# Fitting a minibinder to a PfkB domain-containing protein

The target is a carbohydrate kinase PfkB domain-containing protein, and the sequence used here may be only one domain of it. Its site is largely hydrophobic, made up of a beta strand and the helical and loop residues around it.

Target sequence: MSQILHSDLPHFVAFGEALTDLIRIGPDRWRSGCGGSPWNVAVAMSSLGQLSAFGGAISRDPFGEEIWRSSQKAHLDMRFIQQLLRPPQLAVVREVDPTRYFFIGQDSADLHFHL

Starting minibinder, 71 residues: EKVVFPADDLPLPIFFFLSVSGNDSIFVFKKQGGKYVLFPADDDDKDEKKPDPEFLKLAKKLVEFVLSFRN

Modelled complex:
Amino acid sequence: MSQILHSDLPHFVAFGEALTDLIRIGPDRWRSGCGGSPWNVAVAMSSLGQLSAFGGAISRDPFGEEIWRSSQKAHLDMRFIQQLLRPPQLAVVREVDPTRYFFIGQDSADLHFHL
Amino acid sequence: EKVVFPADDLPLPIFFFLSVSGNDSIFVFKKQGGKYVLFPADDDDKDEKKPDPEFLKLAKKLVEFVLSFRN
């Protein structure tokens, strides 16, 4: 009969921004990838075997959808992600000089996480 | 000034990573005297920084948000 109920909460939660890195790999060629320090930390903790979650807001477009899909593939607890009708935050990076980049995404979804 | 929860509200330690405006912080709840108290996970004594009251308020709200999903 009786089973001891255990918390179904993650053991690690990273709150903050997730963004899309848009990397120039040629004159007219670009590659995208998921990024943002809190999101990367959550994914890393999951890969180390922790029950991990990312908490933040992402866009409802192909960029935000890729963050969602990548989070699922990383086995993150998805309950703390909000999908909003706001632009994505894009970090535009030239691969030759990855330390220099700029952002696109005025009033982006990541700024509107709602508690 | 500390963020404190009754011990009955947290069945086990939960670690929080908070990144706000480029400031990254890791927190853990530790049990003290029948309560769970929020601490920085990697406290640098030489930093001597006192927690920003607005940051603590945000941290408390985020923790309460996560706890609202408890069964």
């Amino acid at each position: 009969m009786s089973q001891i109920l255990h918390s179904d909460l993650p053991h690690f939660v990273a709150f903050g921004e997730a963004l899309t890195d848009l990397i120039r790999i040629g004159p007219d060629r670009w590659r995208s990838g998921c990024g943002g320090s809190p999101w990367n930390v959550a994914v890393a903790m999951s890969s180390l075997g922790q029950l991990s979650a990312f908490g933040g807001a992402i866009s409802r477009d192909p960029f935000g959808e890729e963050i969602w899909r990548s989070s699922q593939k990383a086995h993150l607890d998805m309950r703390f992600i909000q999908q909003l009708l706001r632009p994505p935050q894009l970090a535009v990076v030239r691969e030759v000089d990855p330390t220099r980049y700029f952002f696109i995404g005025q009033d982006s979804a990541d700024l509107h996480f709602h508690l | 000034e500390k963020v404190v929860f009754p011990a009955d509200d947290l069945p086990l330690p939960i670690f929080f990573f908070l990144s706000v405006s480029g400031n990254d912080s890791i927190f853990v709840f530790k049990k003290q005297g029948g309560k769970y108290v929020l601490f920085p996970a990697d406290d640098d004594d030489k930093d001597e920084k006192k927690p920003d009251p607005e940051f603590l308020k945000l941290a408390k709200k985020l923790v309460e948000f996560v706890l609202s999903f408890r069964n």

The binder's first strand pairs with the target through backbone hydrogen bonds, from binder Phe15, Phe17 and Ser19 to target His11, Val13 and Phe15. Its helix lies against a patch that includes target Phe15, Phe80, Phe113 and Leu115.

Every structure and binding outcome here comes from computation, with nothing tested at the bench. Each design is made from, and compared with, the template, meaning the best design so far.

## The strand and the end of the helix

Problem: What does Phe69Leu do at the end of the binder's helix?

Solution: The design ranks lower. Phe69 rests against target Arg79 and Phe80, whereas with leucine the binder cannot be placed reliably. The smaller side chain may be a poor substitute for a flat ring against these neighbors.

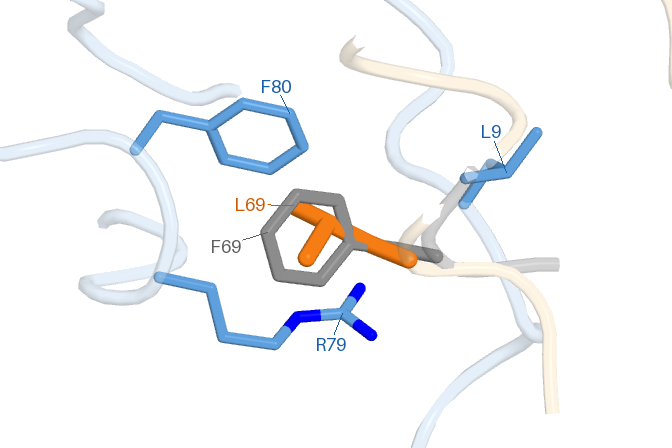
Phe69Leu, with the old side chain in gray, the new one in orange, and target Leu9, Arg79 and Phe80 in blue. These views use one predicted model apiece and draw its polar contacts as dashes; the text counts only contacts that most of the models share.

Problem: How does Ile14Leu, in the binder's strand, fare?

Solution: It is predicted to be neutral and is not kept. The side chain trades target Leu9 for target His11, so one contact may make up for the other.

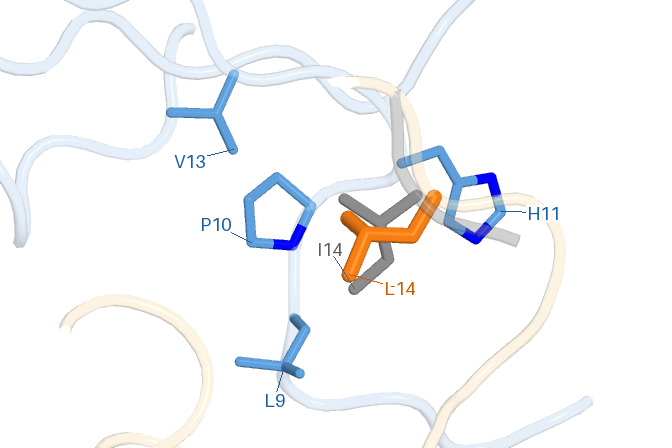
Ile14Leu beside target Leu9, Pro10, His11 and Val13.

Problem: What if Ile14Val is combined with Phe69Leu?

Solution: The calculation disfavors the pair. Both changes shrink side chains that touch the target, at Leu9 and at Arg79 and Phe80 respectively, and the binding mode becomes uncertain. Phe69Leu ranks lower by itself, so valine need not be at fault.

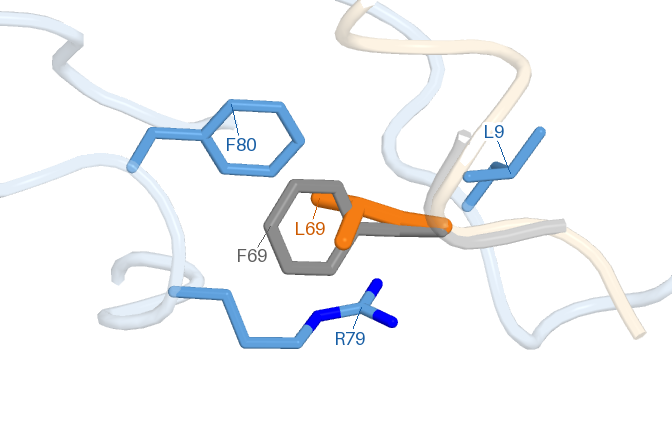
Phe69Leu with target Leu9, Arg79 and Phe80.

Problem: What follows from Leu12Pro in the binder's loop and Phe15Asn in its strand?

Solution: The design ranks about level with the template, which stays. Asn15 keeps the backbone bonds to target His11 and Val13 and still meets target Phe12, so those contacts need no ring. In the loop, Pro12 lets go of target His11, and binder Pro11 loses target Ser7.

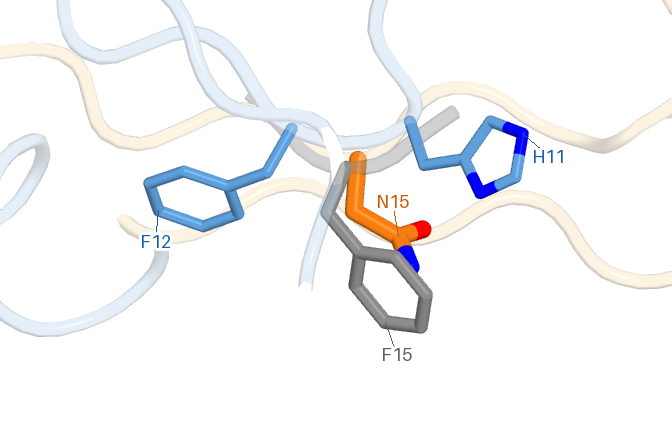
Phe15Asn next to target His11 and Phe12.

Problem: How do Phe16Ala in the strand and Phe69Ile in the helix act together?

Solution: By the model, the design is less likely to bind. One discarded ring covers target Val13 and Phe15, the other target Arg79 and Phe80. No dependable complex emerges without them, and the cost cannot be divided between the changes.

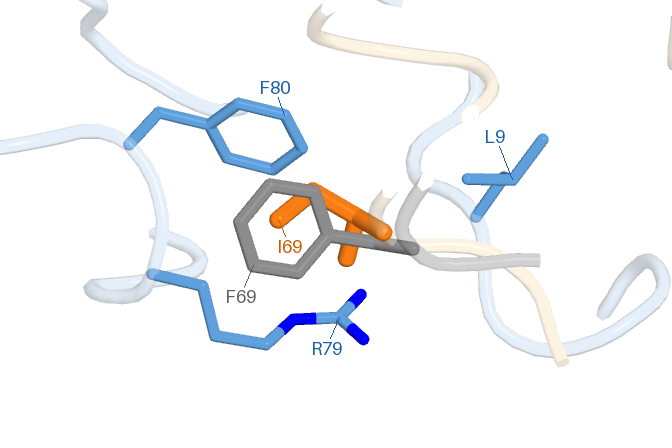
Phe69Ile near target Leu9, Arg79 and Phe80.

Problem: What is the effect of Phe15Thr in the binder's strand?

Solution: This design ranks far higher and becomes the template. The contacts do not explain the gain, since threonine keeps the same backbone bonds to target His11 and Val13 and the packing with target Phe12. Perhaps a small, polar side chain that branches at its beta carbon, a shape that favors strands, suits this position.

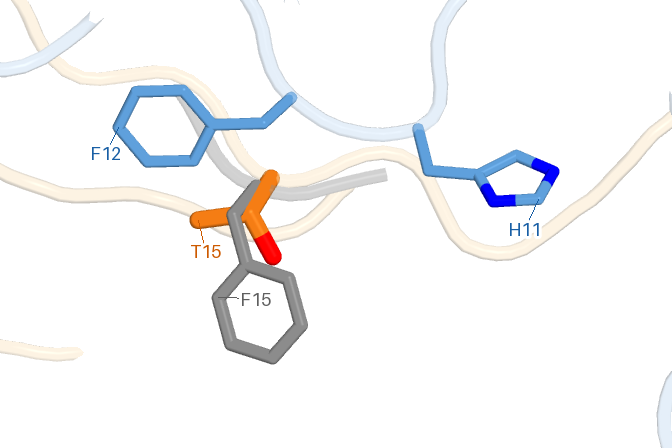
Phe15Thr alongside target His11 and Phe12.

## The hydrophobic face and its neighbors

Problem: With Thr15 in place, what does Phe17Glu do farther along the strand?

Solution: It is predicted to be strongly deleterious. Phe17 nestles among target Phe12, Ala14, Pro38 and Val41 while its backbone bonds to target Val13 and Phe15. Glutamate leaves the binder's position unresolved, probably because burying a charge among nonpolar groups is costly.

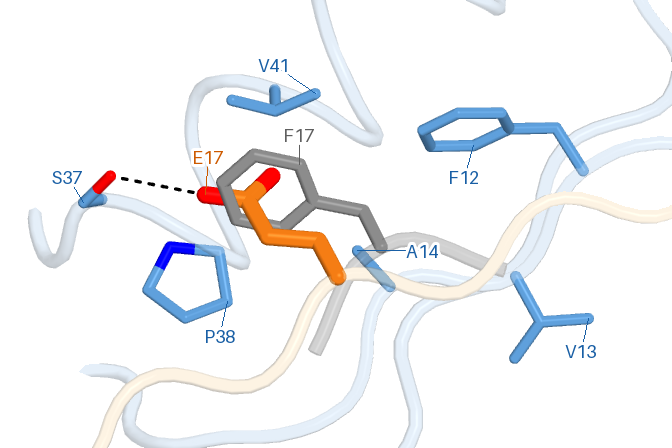
Phe17Glu among target Phe12, Val13, Ala14, Pro38 and Val41.

Problem: What comes of Ile14Tyr together with Arg70Ile, just past the helix?

Solution: The result is far inferior by the score. In the template, both original residues touch target Leu9, and Ile14 also reaches target His11. The new complex is too uncertain to interpret; tyrosine's bulk or the loss of arginine's reach could be responsible.

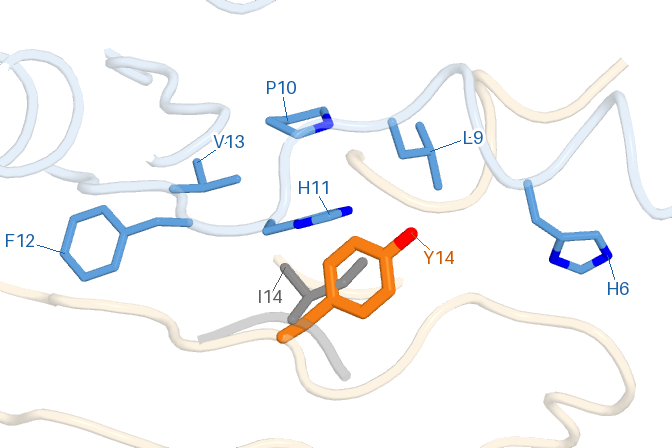
Ile14Tyr with target Leu9, Pro10, His11, Phe12 and Val13.

Problem: How does the helix take Leu67Phe and Phe69Pro?

Solution: The design ranks lower. Phe67 settles against target Leu9, which leucine only grazes, but binder Ile14 and Arg70 both lose that residue. Pro69 gives up target Arg79 and Phe80 and, having no backbone amide hydrogen, may also distort the helix.

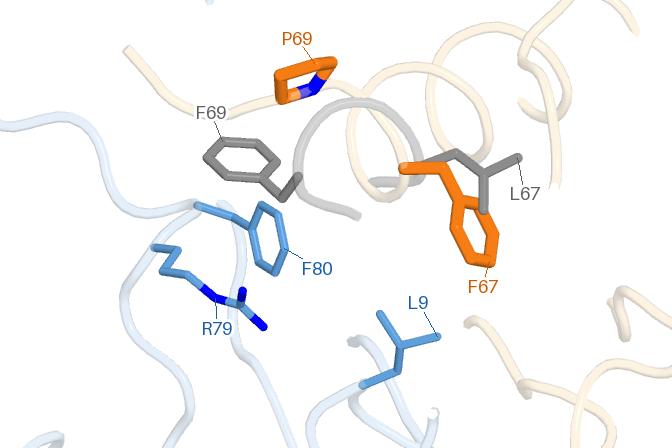
Phe69Pro and Leu67Phe beside target Leu9, Arg79 and Phe80.

Problem: What happens when Phe16Trp enlarges a ring on the strand?

Solution: The calculation strongly disfavors it. Phenylalanine lies on target Val13 and Phe15, while tryptophan only brushes target His11, suggesting that it does not fit the same space. Elsewhere, binder Leu12 replaces Ile14 against target Leu9, and binder Asn71 gains a backbone hydrogen bond to target Asp8, without offsetting the loss.

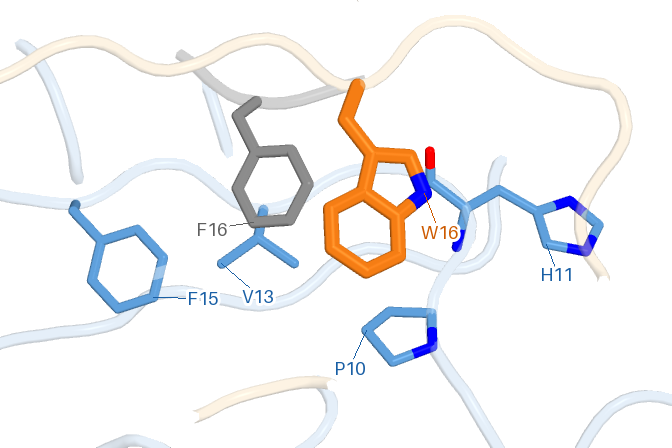
Phe16Trp near target Pro10, His11, Val13 and Phe15.

Problem: Where does a design with Thr15Asn in the strand and Leu62Ile in the helix stand?

Solution: It is inferior by the score. Asn15 retains threonine's partners, and Ile62 still meets target Phe15 and Leu115, but binder Phe16 slips off target Phe15. Either change might shift the packing, as asparagine is less suited to strands than threonine, and isoleucine less suited to helices than leucine.

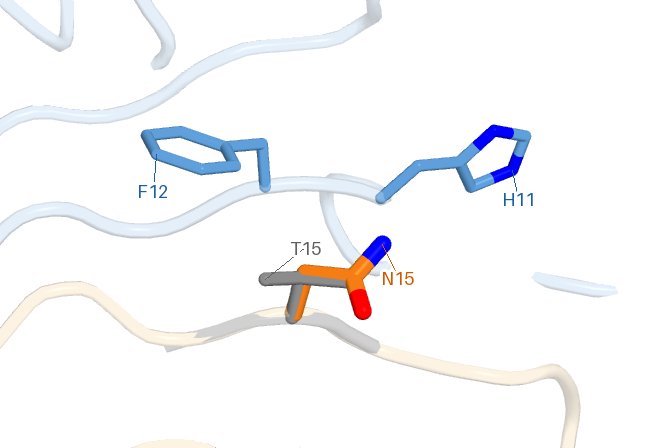
Thr15Asn with target His11 and Phe12.

Problem: What does adding a hydroxyl through Phe69Tyr do?

Solution: The ranking hardly moves, and the template keeps phenylalanine. Tyrosine holds the same contacts with target Arg79 and Phe80. Since the designs with leucine, isoleucine or proline here all rank lower, an aromatic ring seems to be what matters.

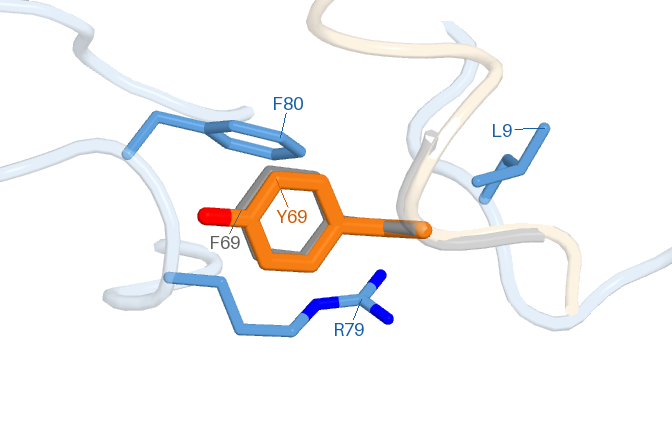
Phe69Tyr next to target Leu9, Arg79 and Phe80.

## The strand and the loop leading into it

Problem: What results from Asp9Gln in the loop with Thr15Val in the strand?

Solution: The pair is predicted to be deleterious, for no reason visible in the contacts. Binder position 9 has no lasting partner before or after, and Val15 still engages target His11, Phe12 and Val13. Valine resembles threonine without the hydroxyl, hinting that polarity helps, but the loop's lost charge could also matter.

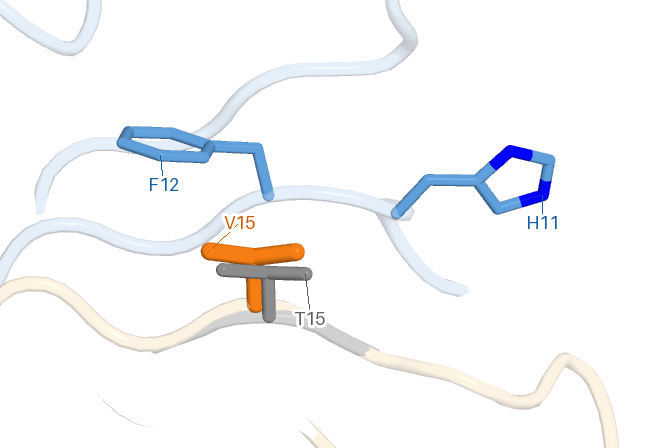
Thr15Val beside target His11 and Phe12.

Problem: How does the strand respond to Leu18Met?

Solution: The model makes this design less likely to bind. Methionine sits more fully against target Phe15, which leucine only skims in the template, so added contact is no guarantee of improvement. Its flexible chain may cost more to hold still.

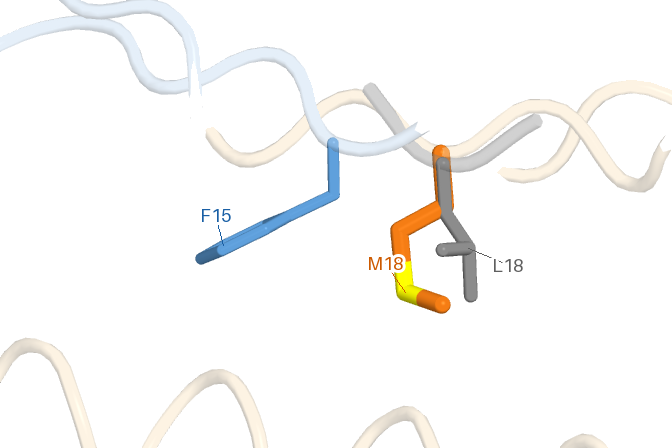
Leu18Met with target Phe15.

Problem: What do the polar loop changes Pro11Lys and Leu12Asn bring?

Solution: Together they are predicted to be neutral, and neither is carried forward. Previously disengaged, position 12 now touches and hydrogen-bonds to target His11. Position 11, meanwhile, exchanges packing with target Leu5 for a glancing contact with target His6.

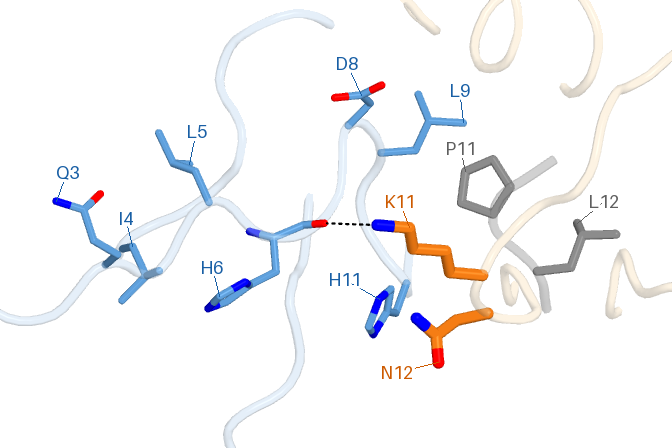
Pro11Lys and Leu12Asn near target Leu5, His6, Leu9 and His11.

Problem: What does a hydroxyl do on the strand, in Phe16Tyr?

Solution: The design ranks far lower. Packing with target Val13 and Phe15 disappears, and tyrosine finds no stable replacement. As with tryptophan, the likely explanation is a snug, nonpolar space with little room beyond a phenyl ring.

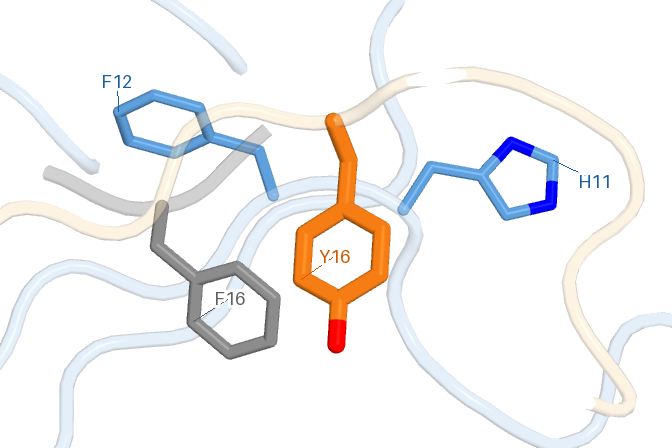
Phe16Tyr, with the old binder overlaid on the new pose, beside target His11 and Phe12.

Problem: How does Ile14Met compare with the template?

Solution: It is disfavored by the calculation. Isoleucine spans target Leu9 and His11, but methionine keeps only Leu9. A compact, branched side chain may fit this part of the strand better, consistent with leucine being tolerated earlier.

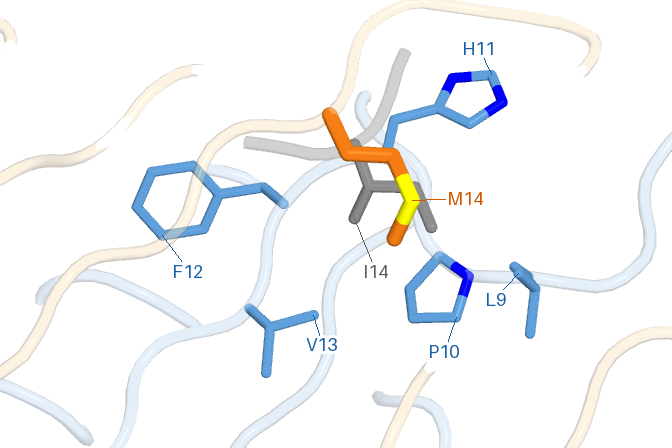
Ile14Met among target Leu9, Pro10, His11, Phe12 and Val13.

Problem: What difference does Leu12Ser make in the loop?

Solution: By the model, the design is about as likely to bind, so the template stands. Serine touches target His11 where leucine has no regular contact. As in the design with asparagine here, reaching that histidine appears to add little.

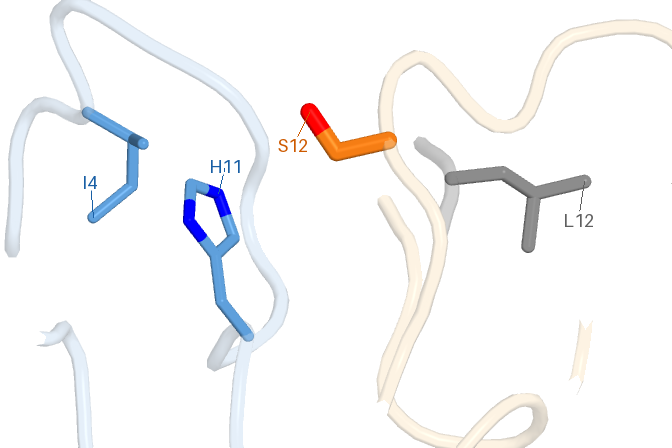
Leu12Ser with target Ile4 and His11.

Problem: What happens when Pro11Lys in the loop joins Leu62Tyr in the helix?

Solution: The design ranks higher and becomes the template. Position 11 moves from target Leu5 to target His11, while Tyr62 keeps leucine's partners, target Phe15 and Leu115. The ring may cover that patch better, and the earlier design containing Pro11Lys ranks level, but neither change is tested alone, so the credit belongs to the pair.

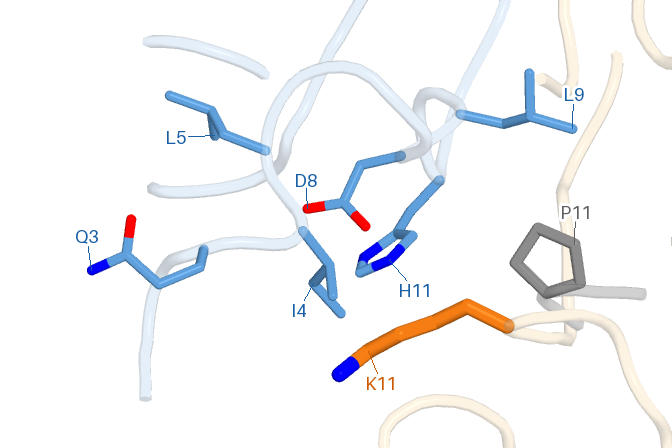
Pro11Lys beside target Leu5, Asp8, Leu9 and His11.

## The whole interface

The best design overall carries Pro11Lys, Phe15Thr and Leu62Tyr, and it ranks far higher than the start.

Final sequence: EKVVFPADDLKLPITFFLSVSGNDSIFVFKKQGGKYVLFPADDDDKDEKKPDPEFLKLAKKYVEFVLSFRN

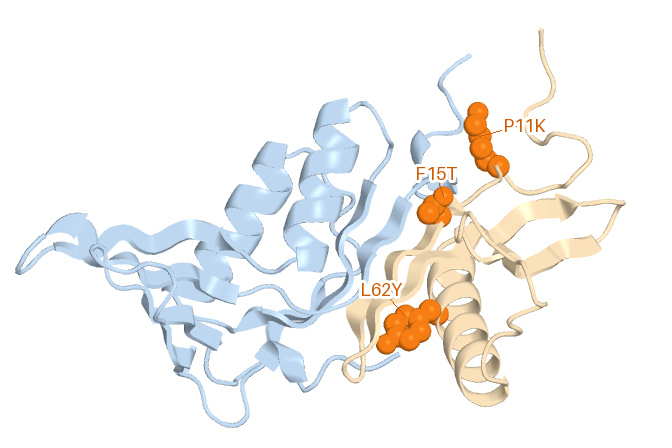
The final complex, with the target in pale blue, the binder in pale orange, and the side chains from Pro11Lys, Phe15Thr and Leu62Tyr as orange spheres.

The predictions favor a binder strand whose backbone, at positions 15, 17 and 19, pairs with target His11, Val13 and Phe15. Threonine is the preferred residue at binder position 15. Phenylalanine suits position 16, against target Phe15, and position 17, among target Phe12, Ala14, Pro38 and Val41. Branched hydrophobic residues, Ile14 and Leu18, flank this core.

On the helix, the favored arrangement sets binder Tyr62, Phe65 and Val66 around target Phe15, with phenylalanine or tyrosine at position 69 against target Arg79 and Phe80. Binder Arg70 joins Ile14 at target Leu9. Tyr62 is supported only in company with binder Lys11, while loop position 12 accepts varied side chains.

The predictions argue against a negative charge at binder position 17, a larger or hydroxylated ring at 16, methionine at 14 or 18, and the loss of the aromatic ring at 69.